# Designing a nanobody against ribosomal protein L14

The target is ribosomal protein L14 from the green alga Mesostigma viride. The binding site spans strands carrying hydrophobic and charged side chains, plus neighbouring loops.

Target sequence: MIPVGAVIKVIDNTGVRWVRCLKVLDRASRDGGSVGDRIVVSVLSSKPKEKLHIQKGEVKLALIVETKKELGRINGTRISFSQNGAVLLNAQGQILGTRILYPVTHELREKKLVKILSLAPSVV

Starting nanobody: QVQLVESGGGLVQPRGSLRLSCAASGFPHSDPYLSWYRQAPGKEREMVSTILWDGLYKNYSDSVKGRFTISRDNAKNTVYLHMNSLKPEDTAVYYCNAQSDDPGPWGQGTQVTVSS

Predicted starting complex, target first:
Amino acid sequence: MIPVGAVIKVIDNTGVRWVRCLKVLDRASRDGGSVGDRIVVSVLSSKPKEKLHIQKGEVKLALIVETKKELGRINGTRISFSQNGAVLLNAQGQILGTRILYPVTHELREKKLVKILSLAPSVV
Amino acid sequence: QVQLVESGGGLVQPRGSLRLSCAASGFPHSDPYLSWYRQAPGKEREMVSTILWDGLYKNYSDSVKGRFTISRDNAKNTVYLHMNSLKPEDTAVYYCNAQSDDPGPWGQGTQVTVSS
């Protein structure tokens, strides 16, 4: 679970590097967000990108894609990530970037996040 | 579905004050937030301030922090930007924008001019 106030790595190619979770949208959740939840974030760090002029301090919609929490699989293996990861969304809820920079998990298919699977370099 | 109308701009002397209003109809329900942006002639539009619907989170750009205050009146469905200690560099057209309208059409905005 990613609590409000958490710093999250942006794993897409929008030029934003780090964001802070301000609110979790898809749950009446006081415990935070999990993979597949939409969140409101503020931009803590970004680098210039010619077409996406996202500034430090801007507030954006994002989607949680990866968490540090271990995922158990039927074959007995477990998968976890070193960091929580999110992607930015446009106002319509679609992915704002064009690529995902890091591997993602097959469990995203269960969350109906197939677009993210298609944009990632690998699925583990 | 959110329709936003900016107002309250005008001509003011340096160190003066203004209150901008952003009146919303069809305001987003559970998790609306609203931002003020501004754009000076020949410059890119920049973020000024953002408020969440519950009022518990407010953010300001470094250039306005300490001088501007954002607030919301839920009964009037209106967000205010209280601008104090105005400087000539604050001269711009100010726009309000809800997240659900991003990158939706910007409204007409409201002109703020700070001159001696």
């Amino acid at each position: 679970m990613i609590p409000v106030g958490a710093v999250i790595k942006v794993i897409d190619n929008t030029g934003v590097r780090w964001v802070r979770c301000l609110k979790v949208l898809d749950r009446a959740s006081r415990d935070g967000g999990s993979v597949g939840d939409r969140i409101v974030v503020s931009v803590l760090s970004s680098k210039p990108k010619e077409k996406l002029h996202i500034q430090k301090g801007e507030v954006k919609l994002a989607l949680i894609v990866e968490t540090k929490k271990e995922l158990g699989r039927i074959n007995g293996t477990r998968i976890s990530f070193s960091q929580n990861g999110a992607v930015l969304l446009n106002a319509q809820g679609q992915i704002l970037g064009t690529r995902i920079l890091y591997p993602v998990t097959h469990e995203l298919r269960e969350k109906k996040l197939v677009k993210i699977l298609s944009l990632a370099p690998s699925v583990v | 579905q959110v329709q936003l109308v900016e107002s309250g701009g005008g001509l003011v002397q340096p160190r003066g004050s203004l209150r901008l209003s952003c009146a919303a109809s069809g305001f987003p329900h559970s998790d609306p937030y609203l931002s003020w942006y501004r754009q000076a002639p020949g410059k890119e539009r920049e973020m000024v301030s953002t408020i969440l619907w519950d009022g518990l989170y407010k953010n300001y750009s470094d250039s306005v922090k300490g001088r501007f205050t954002i607030s919301r009146d839920n009964a009037k469905n209106t967000v205010y930007l209280h601008m104090n200690s105005l400087k000539p560099e604050d001269t711009a057209v100010y726009y309000c924008n809800a997240q659900s309208d991003d990158p939706g059409p910007w409204g007409q905005g409201t002109q703020v001019t700070v001159s001696s």

Numbering runs sequentially along each chain, without an antibody scheme. All structures and outcomes here are computed predictions, not measurements.

At the start, the nanobody's CDR1 loop meets target V40 and V59, CDR2 meets L22, K23, G57 and V59, and CDR3 meets K60, L61 and A91. The framework holds target H53, Q55, G57 and E58. Every mutation is in the binder, and each trial is compared with the working design, the best so far.

## Trial 1

Problem: What do D31E, Y33D, T50Q and D102L do to the strength of the complex?

Solution: They weaken it sharply in the prediction, leaving no reliable pose. Beforehand, Y33 in CDR1 packs against target V40 and V59 and hydrogen-bonds to the V59 backbone. T50 also touches V59, and D102 forms a salt bridge with target K60. Putting a charge against the valines may be costly, though no mutation is isolated.

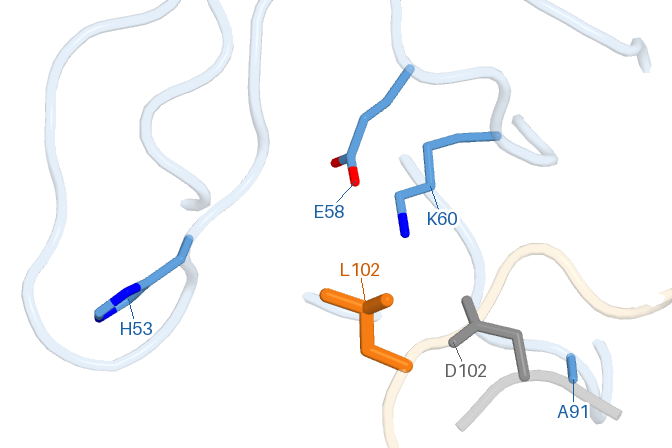
D102L overlaid on the earlier pose near target K60 and A91, with the old side chain gray, the new one orange and target residues blue. Only one of the repeated predictions is pictured each time, with dashes for its possible hydrogen bonds; the discussion ignores those that don't recur across predictions.

## Trial 2

Problem: Do P32Y, W53D, Q99M and D102G improve binding?

Solution: Yes, predicted binding improves, and this becomes the working design. Y32 gains packing against target L25. In CDR2, D53 trades tryptophan's packing on target K23 for a salt bridge. In CDR3, M99 keeps the contact with target L61 and adds A91, while G102 gives up the K60 salt bridge. Together, the gains seem to outweigh that loss.

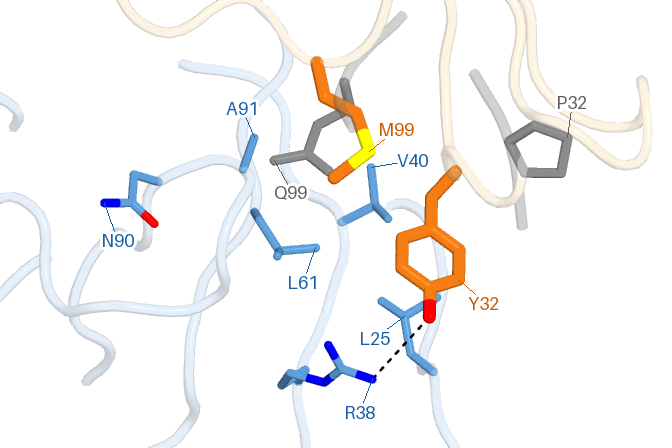
P32Y and Q99M with target L25, L61 and A91.

## Trial 3

Problem: Weaker or stronger: the binder with S30E, L56S, M99Q and G104S?

Solution: Weaker, as modelled. Positions 30, 56 and 104 make no steady target contact before or after. Q99 still touches target A91 but loses L61, so giving up methionine's hydrophobic packing is a plausible cause.

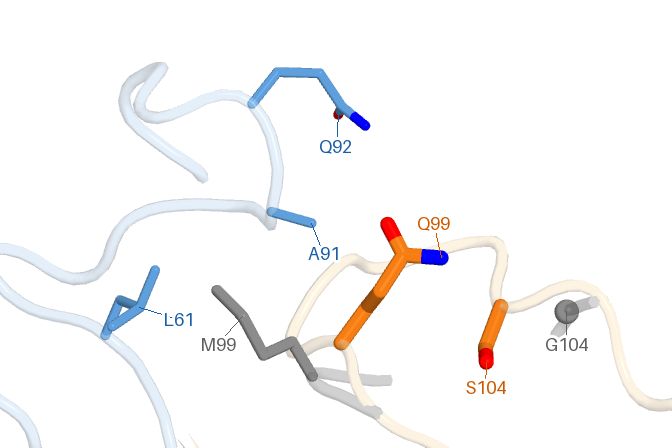
M99Q and G104S with target L61, A91 and Q92.

## Trial 4

Problem: Could you tell me whether D54K, Y57F, D101A and G102A improve affinity?

Solution: No, predicted affinity drops steeply, and no dependable pose emerges. In the working design's CDR2, D54 forms a salt bridge with target K23 and Y57 rests on L22. In CDR3, D101 touches target N90 and A91. Lysine at 54 could repel K23, though the other mutations may contribute.

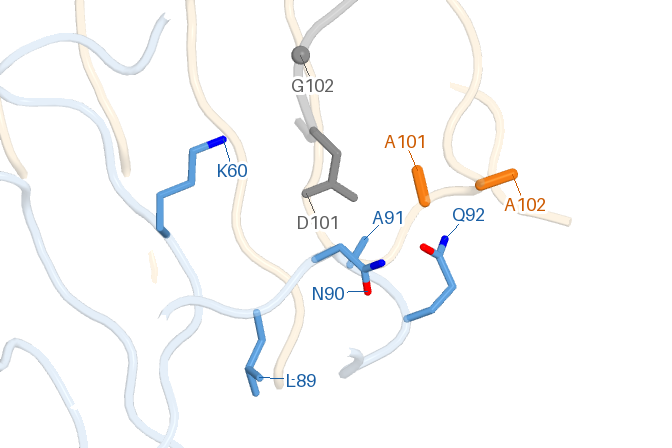
D101A and G102A overlaid on the earlier pose near target K60, N90 and A91.

## Trial 5

Problem: What do Y33W, T50W, D54T and Y57L do to the complex?

Solution: They are predicted to weaken it greatly. W33 reaches target L61 but loses the V59 hydrogen bond, while W50 adds contacts with L22 and G57. T54 loses target K23, and L57 only grazes L22. The pose shifts, taking binder Y32 off L25 and N59 off G57.

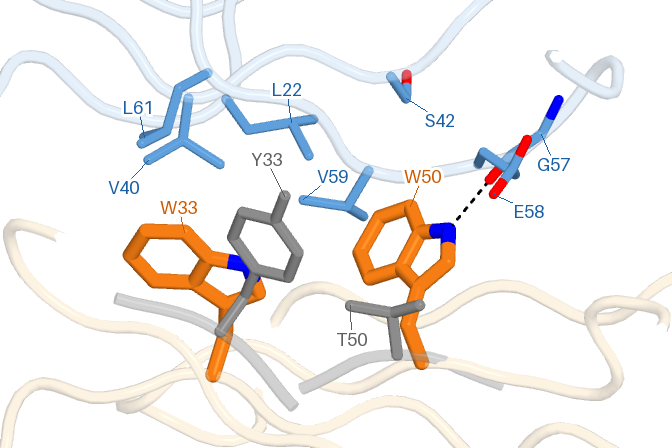
Y33W and T50W with target L22, V40, V59 and L61.

## Trial 6

Problem: Do S30I, Y32L, Y33W and K58T improve binding?

Solution: No, the prediction is roughly neutral, so the working design stays. L32 still packs against target L25, and W33 gains L61 while losing the V59 hydrogen bond. Positions 30 and 58 stay out of contact. These CDR1 contacts seem to tolerate other large hydrophobic side chains.

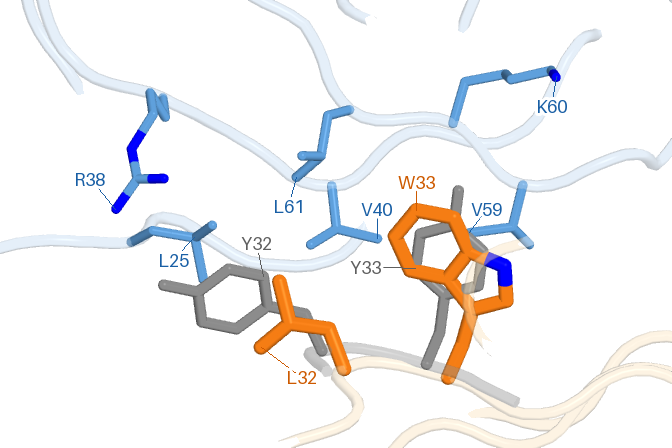
Y33W and Y32L with target L25, V40, V59 and L61.

## Trial 7

Problem: Weaker or stronger: the binder with Y32P, D54E, Y57W and D101I?

Solution: Much weaker in the model. P32 touches target V40 instead of L25, and I101 loses N90 and A91. W57 adds target S42 and V59, but E54 makes no salt bridge with K23. Charge alone may not be enough at 54, since glutamate is longer than aspartate.

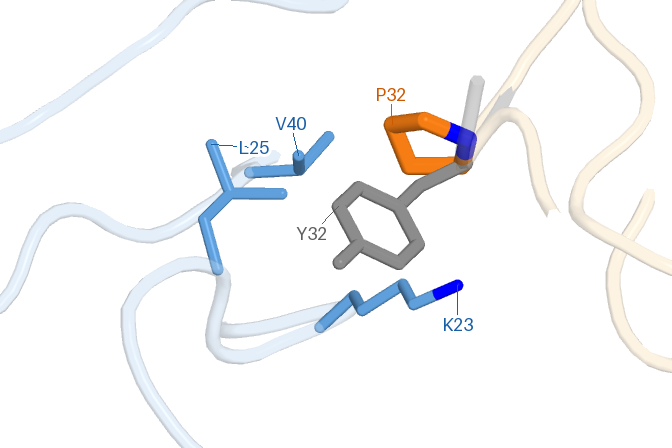
Y32P with target K23, L25 and V40, the old binder overlaid on the new pose.

## Trial 8

Problem: Would you expect Y33R, D53S, N59Y and S100T to improve affinity?

Solution: No, computed affinity plunges, and the pose is uncertain. Arginine puts a charge where Y33 meets the target's valines, and serine cannot keep D53's salt bridge with K23. The mutations also replace N59, which hydrogen-bonds to the target's G57 backbone, and S100, whose backbone bonds to K60. Any could matter.

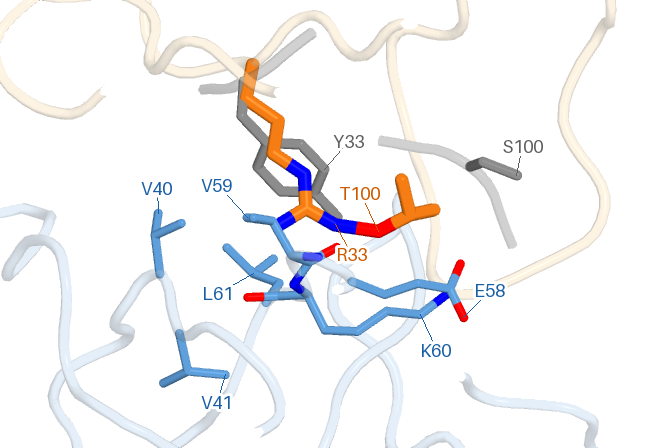
Y33R and S100T overlaid on the earlier pose near target V40, V59 and K60.

## Trial 9

Problem: What does G104N do to the strength of the complex?

Solution: It weakens the modelled complex a great deal. Neither residue at this CDR3 position holds a target contact, though framework Y37 loses its packing against target E58. The contacts do little to explain so large a drop.

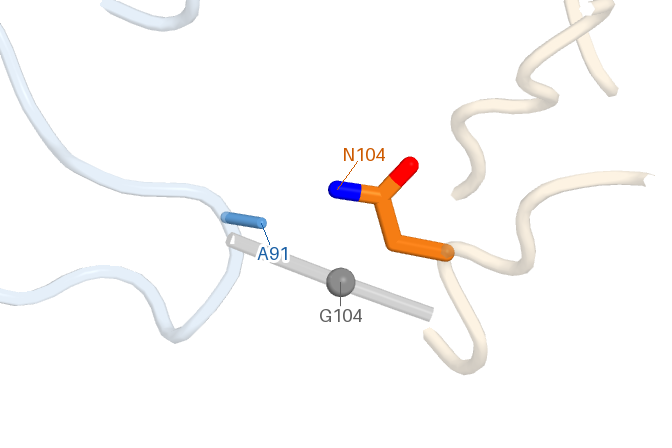
G104N near target A91, the old binder overlaid on the new pose.

## Trial 10

Problem: Do Y32R, Y33Q, T50L and D53S improve binding?

Solution: No, predicted binding is far worse, with no trustworthy pose. The tyrosines covering target L25, V40 and V59 become strongly polar residues, and D53 loses its charge. Hydrophobic packing and charge pairing probably both suffer.

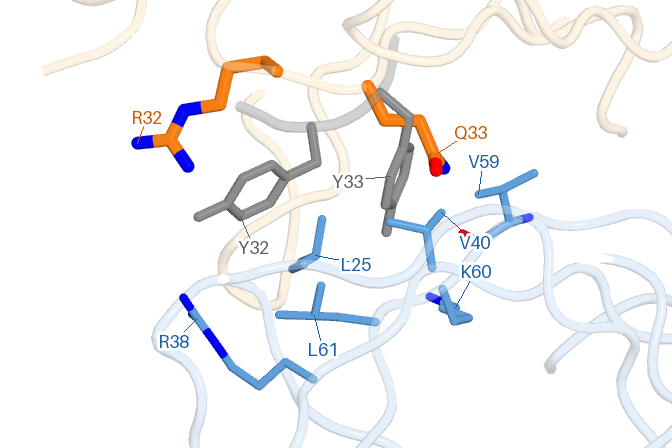
Y33Q and Y32R overlaid on the earlier pose near target L25, V40 and V59.

## Trial 11

Problem: Weaker or stronger: the binder with D53M, Y57D, S100N and G102F?

Solution: Far weaker by prediction, and the binder cannot be placed reliably. Methionine cannot form a salt bridge with target K23, aspartate is a poor partner for L22, and phenylalanine may crowd CDR3. Their effects cannot be separated.

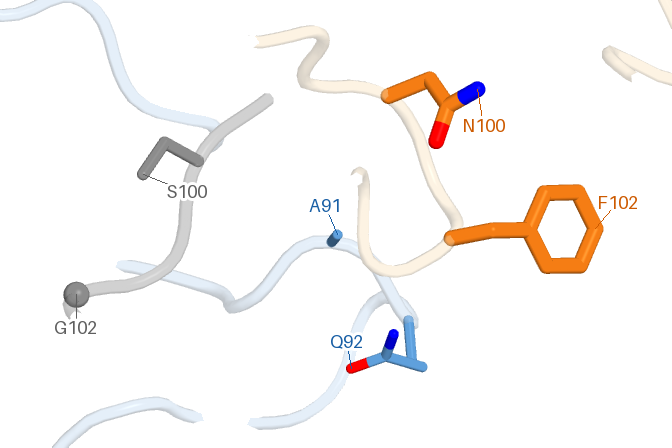
S100N and G102F overlaid on the earlier pose near target A91 and Q92.

## Trial 12

Problem: Can you tell me whether Y57N improves affinity?

Solution: No, expected affinity falls sharply, with no convincing pose. This lone CDR2 mutation removes the ring resting on target L22. Phenylalanine, leucine, tryptophan and aspartate also fare badly here, albeit alongside other mutations, so tyrosine's particular shape may matter.

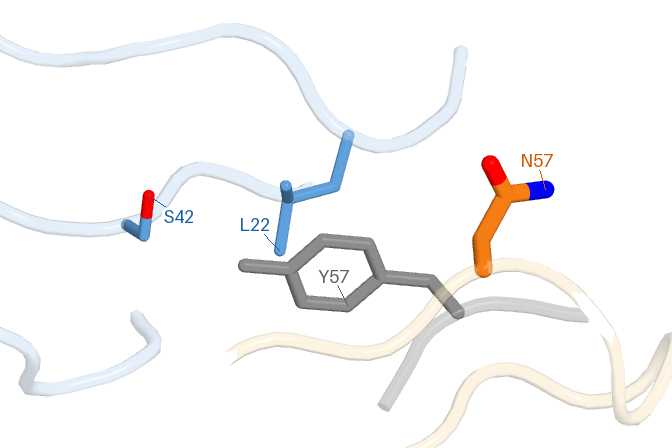
Y57N with target L22 and S42.

## Trial 13

Problem: What does D54L do to the complex?

Solution: It severely weakens the predicted complex, leaving the pose unresolved. Leucine is close to aspartate in size but uncharged, which suggests that the salt bridge with target K23 is an anchor.

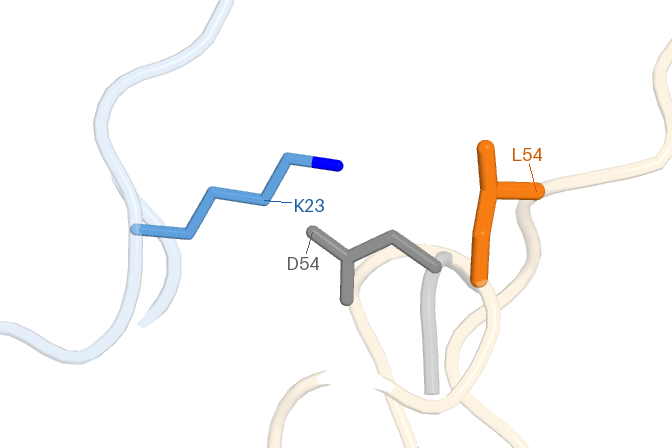
D54L overlaid on the earlier pose near target K23.

## Trial 14

Problem: Do Y32I, D53A, D54I and S100P improve binding?

Solution: No, modelled binding is much worse. I32 loses target L25, and neither A53 nor I54 holds K23. P100 touches target L61 but gives up the backbone bond to K60, and binder Y33 loses its V59 hydrogen bond. The result again fits a need for aspartate beside K23.

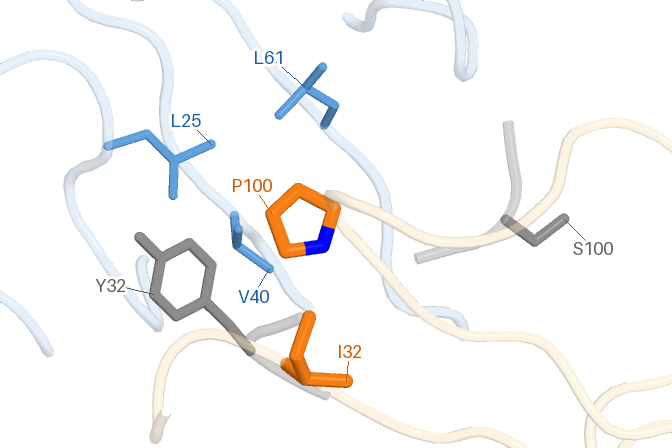
Y32I and S100P with target L25, V40 and L61, the old binder overlaid on the new pose.

## Trial 15

Problem: Weaker or stronger: the binder with Y32F, D53Y, D54W and D101H?

Solution: Predicted to be far weaker, with no credible pose. Phenylalanine keeps a ring at 32, but bulky aromatics replace the aspartates facing target K23. That seems the likeliest problem, although H101 may contribute.

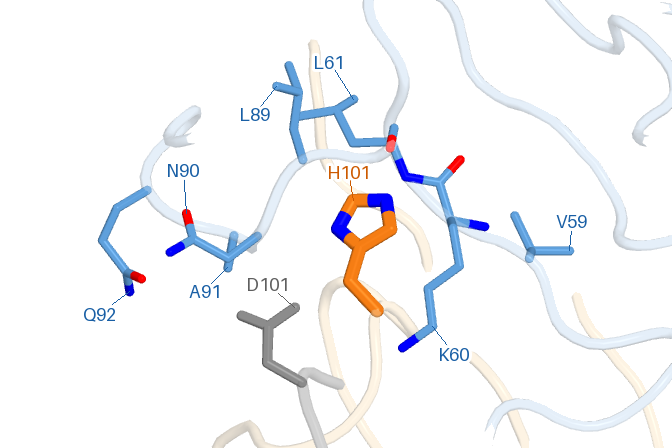
D101H overlaid on the earlier pose near target K60, N90 and A91.

## Trial 16

Problem: Could you say whether D31P, L34T, L56S and P103A improve affinity?

Solution: Yes, predicted affinity improves, and this becomes the working design. These positions, spread across the CDRs, make no steady target contact before or after, so contacts cannot explain the gain. Altered loop shape or flexibility is one possibility.

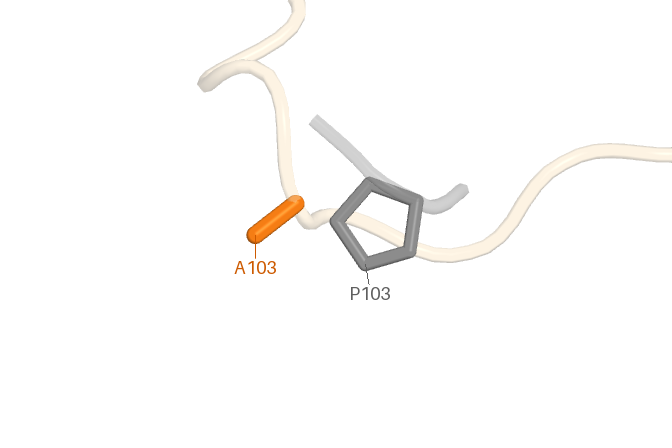
P103A, with no target residue close enough to draw.

## Trial 17

Problem: What does N59Y do to the strength of the complex?

Solution: It weakens it, according to the model. Tyrosine packs against target G57 but loses asparagine's hydrogen bond to that backbone. Binder Y33 also loses its bond to V59, and Y37 lets go of E58, suggesting that the larger side chain disturbs the fit along this strand.

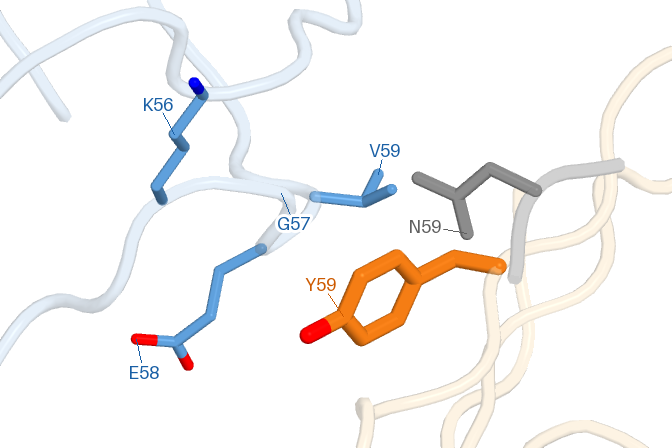
N59Y with target G57, E58 and V59.

## Trial 18

Problem: Does G104N improve binding in the current working design?

Solution: Yes, computed binding improves, and the mutation is kept. N104 only brushes target A91, which hardly explains the gain. The same mutation fares far worse in trial 9, so its effect appears to depend on the trial 16 mutations, perhaps neighbouring P103A.

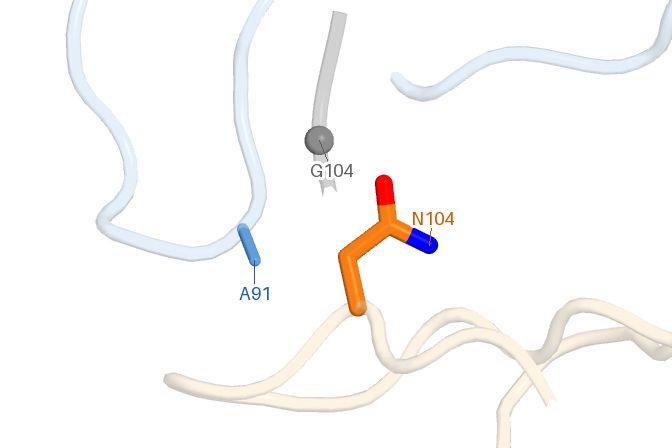
G104N near target A91, the old binder overlaid on the new pose.

## What this target wants

The best design combines the mutations of trials 2, 16 and 18. It is predicted to bind far better than the start, with a confidently modelled interface.

Final nanobody: QVQLVESGGGLVQPRGSLRLSCAASGFPHSPYYTSWYRQAPGKEREMVSTILDDGSYKNYSDSVKGRFTISRDNAKNTVYLHMNSLKPEDTAVYYCNAMSDGANPWGQGTQVTVSS

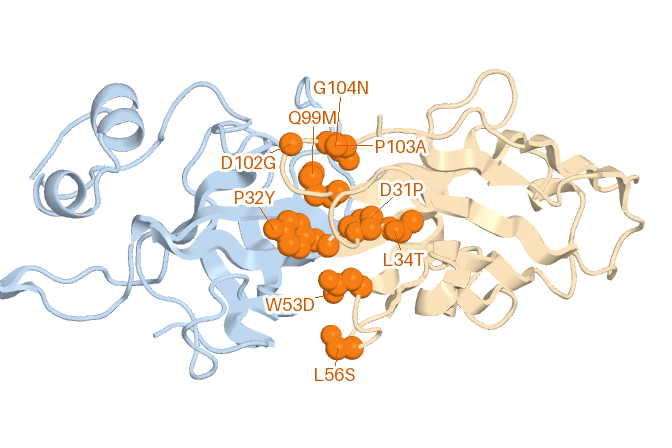
The final complex, with the target pale blue, the binder pale orange and mutated side chains as orange spheres.

The predictions favor large hydrophobic or aromatic side chains over the target's strands: Y32 on L25, Y33 on V40, V59, K60 and L61, Y57 on L22, and M99 on L61 and A91. They also favor aspartates at binder positions 53 and 54, facing target K23, and the compact N59, bonded to the G57 backbone.

In the final model, binder Y32 and D101 engage target R38, while the G102 backbone bonds to A91 and Q92. Framework Y37, E44, R45 and M47 hold the target stretch from H53 to E58, though no trial mutates them.

The predictions argue against replacing D54 or Y57, adding bulk at 59, or putting charged or small polar residues at 33. Loop positions with little target contact can still matter, and are best judged in the context of the current design.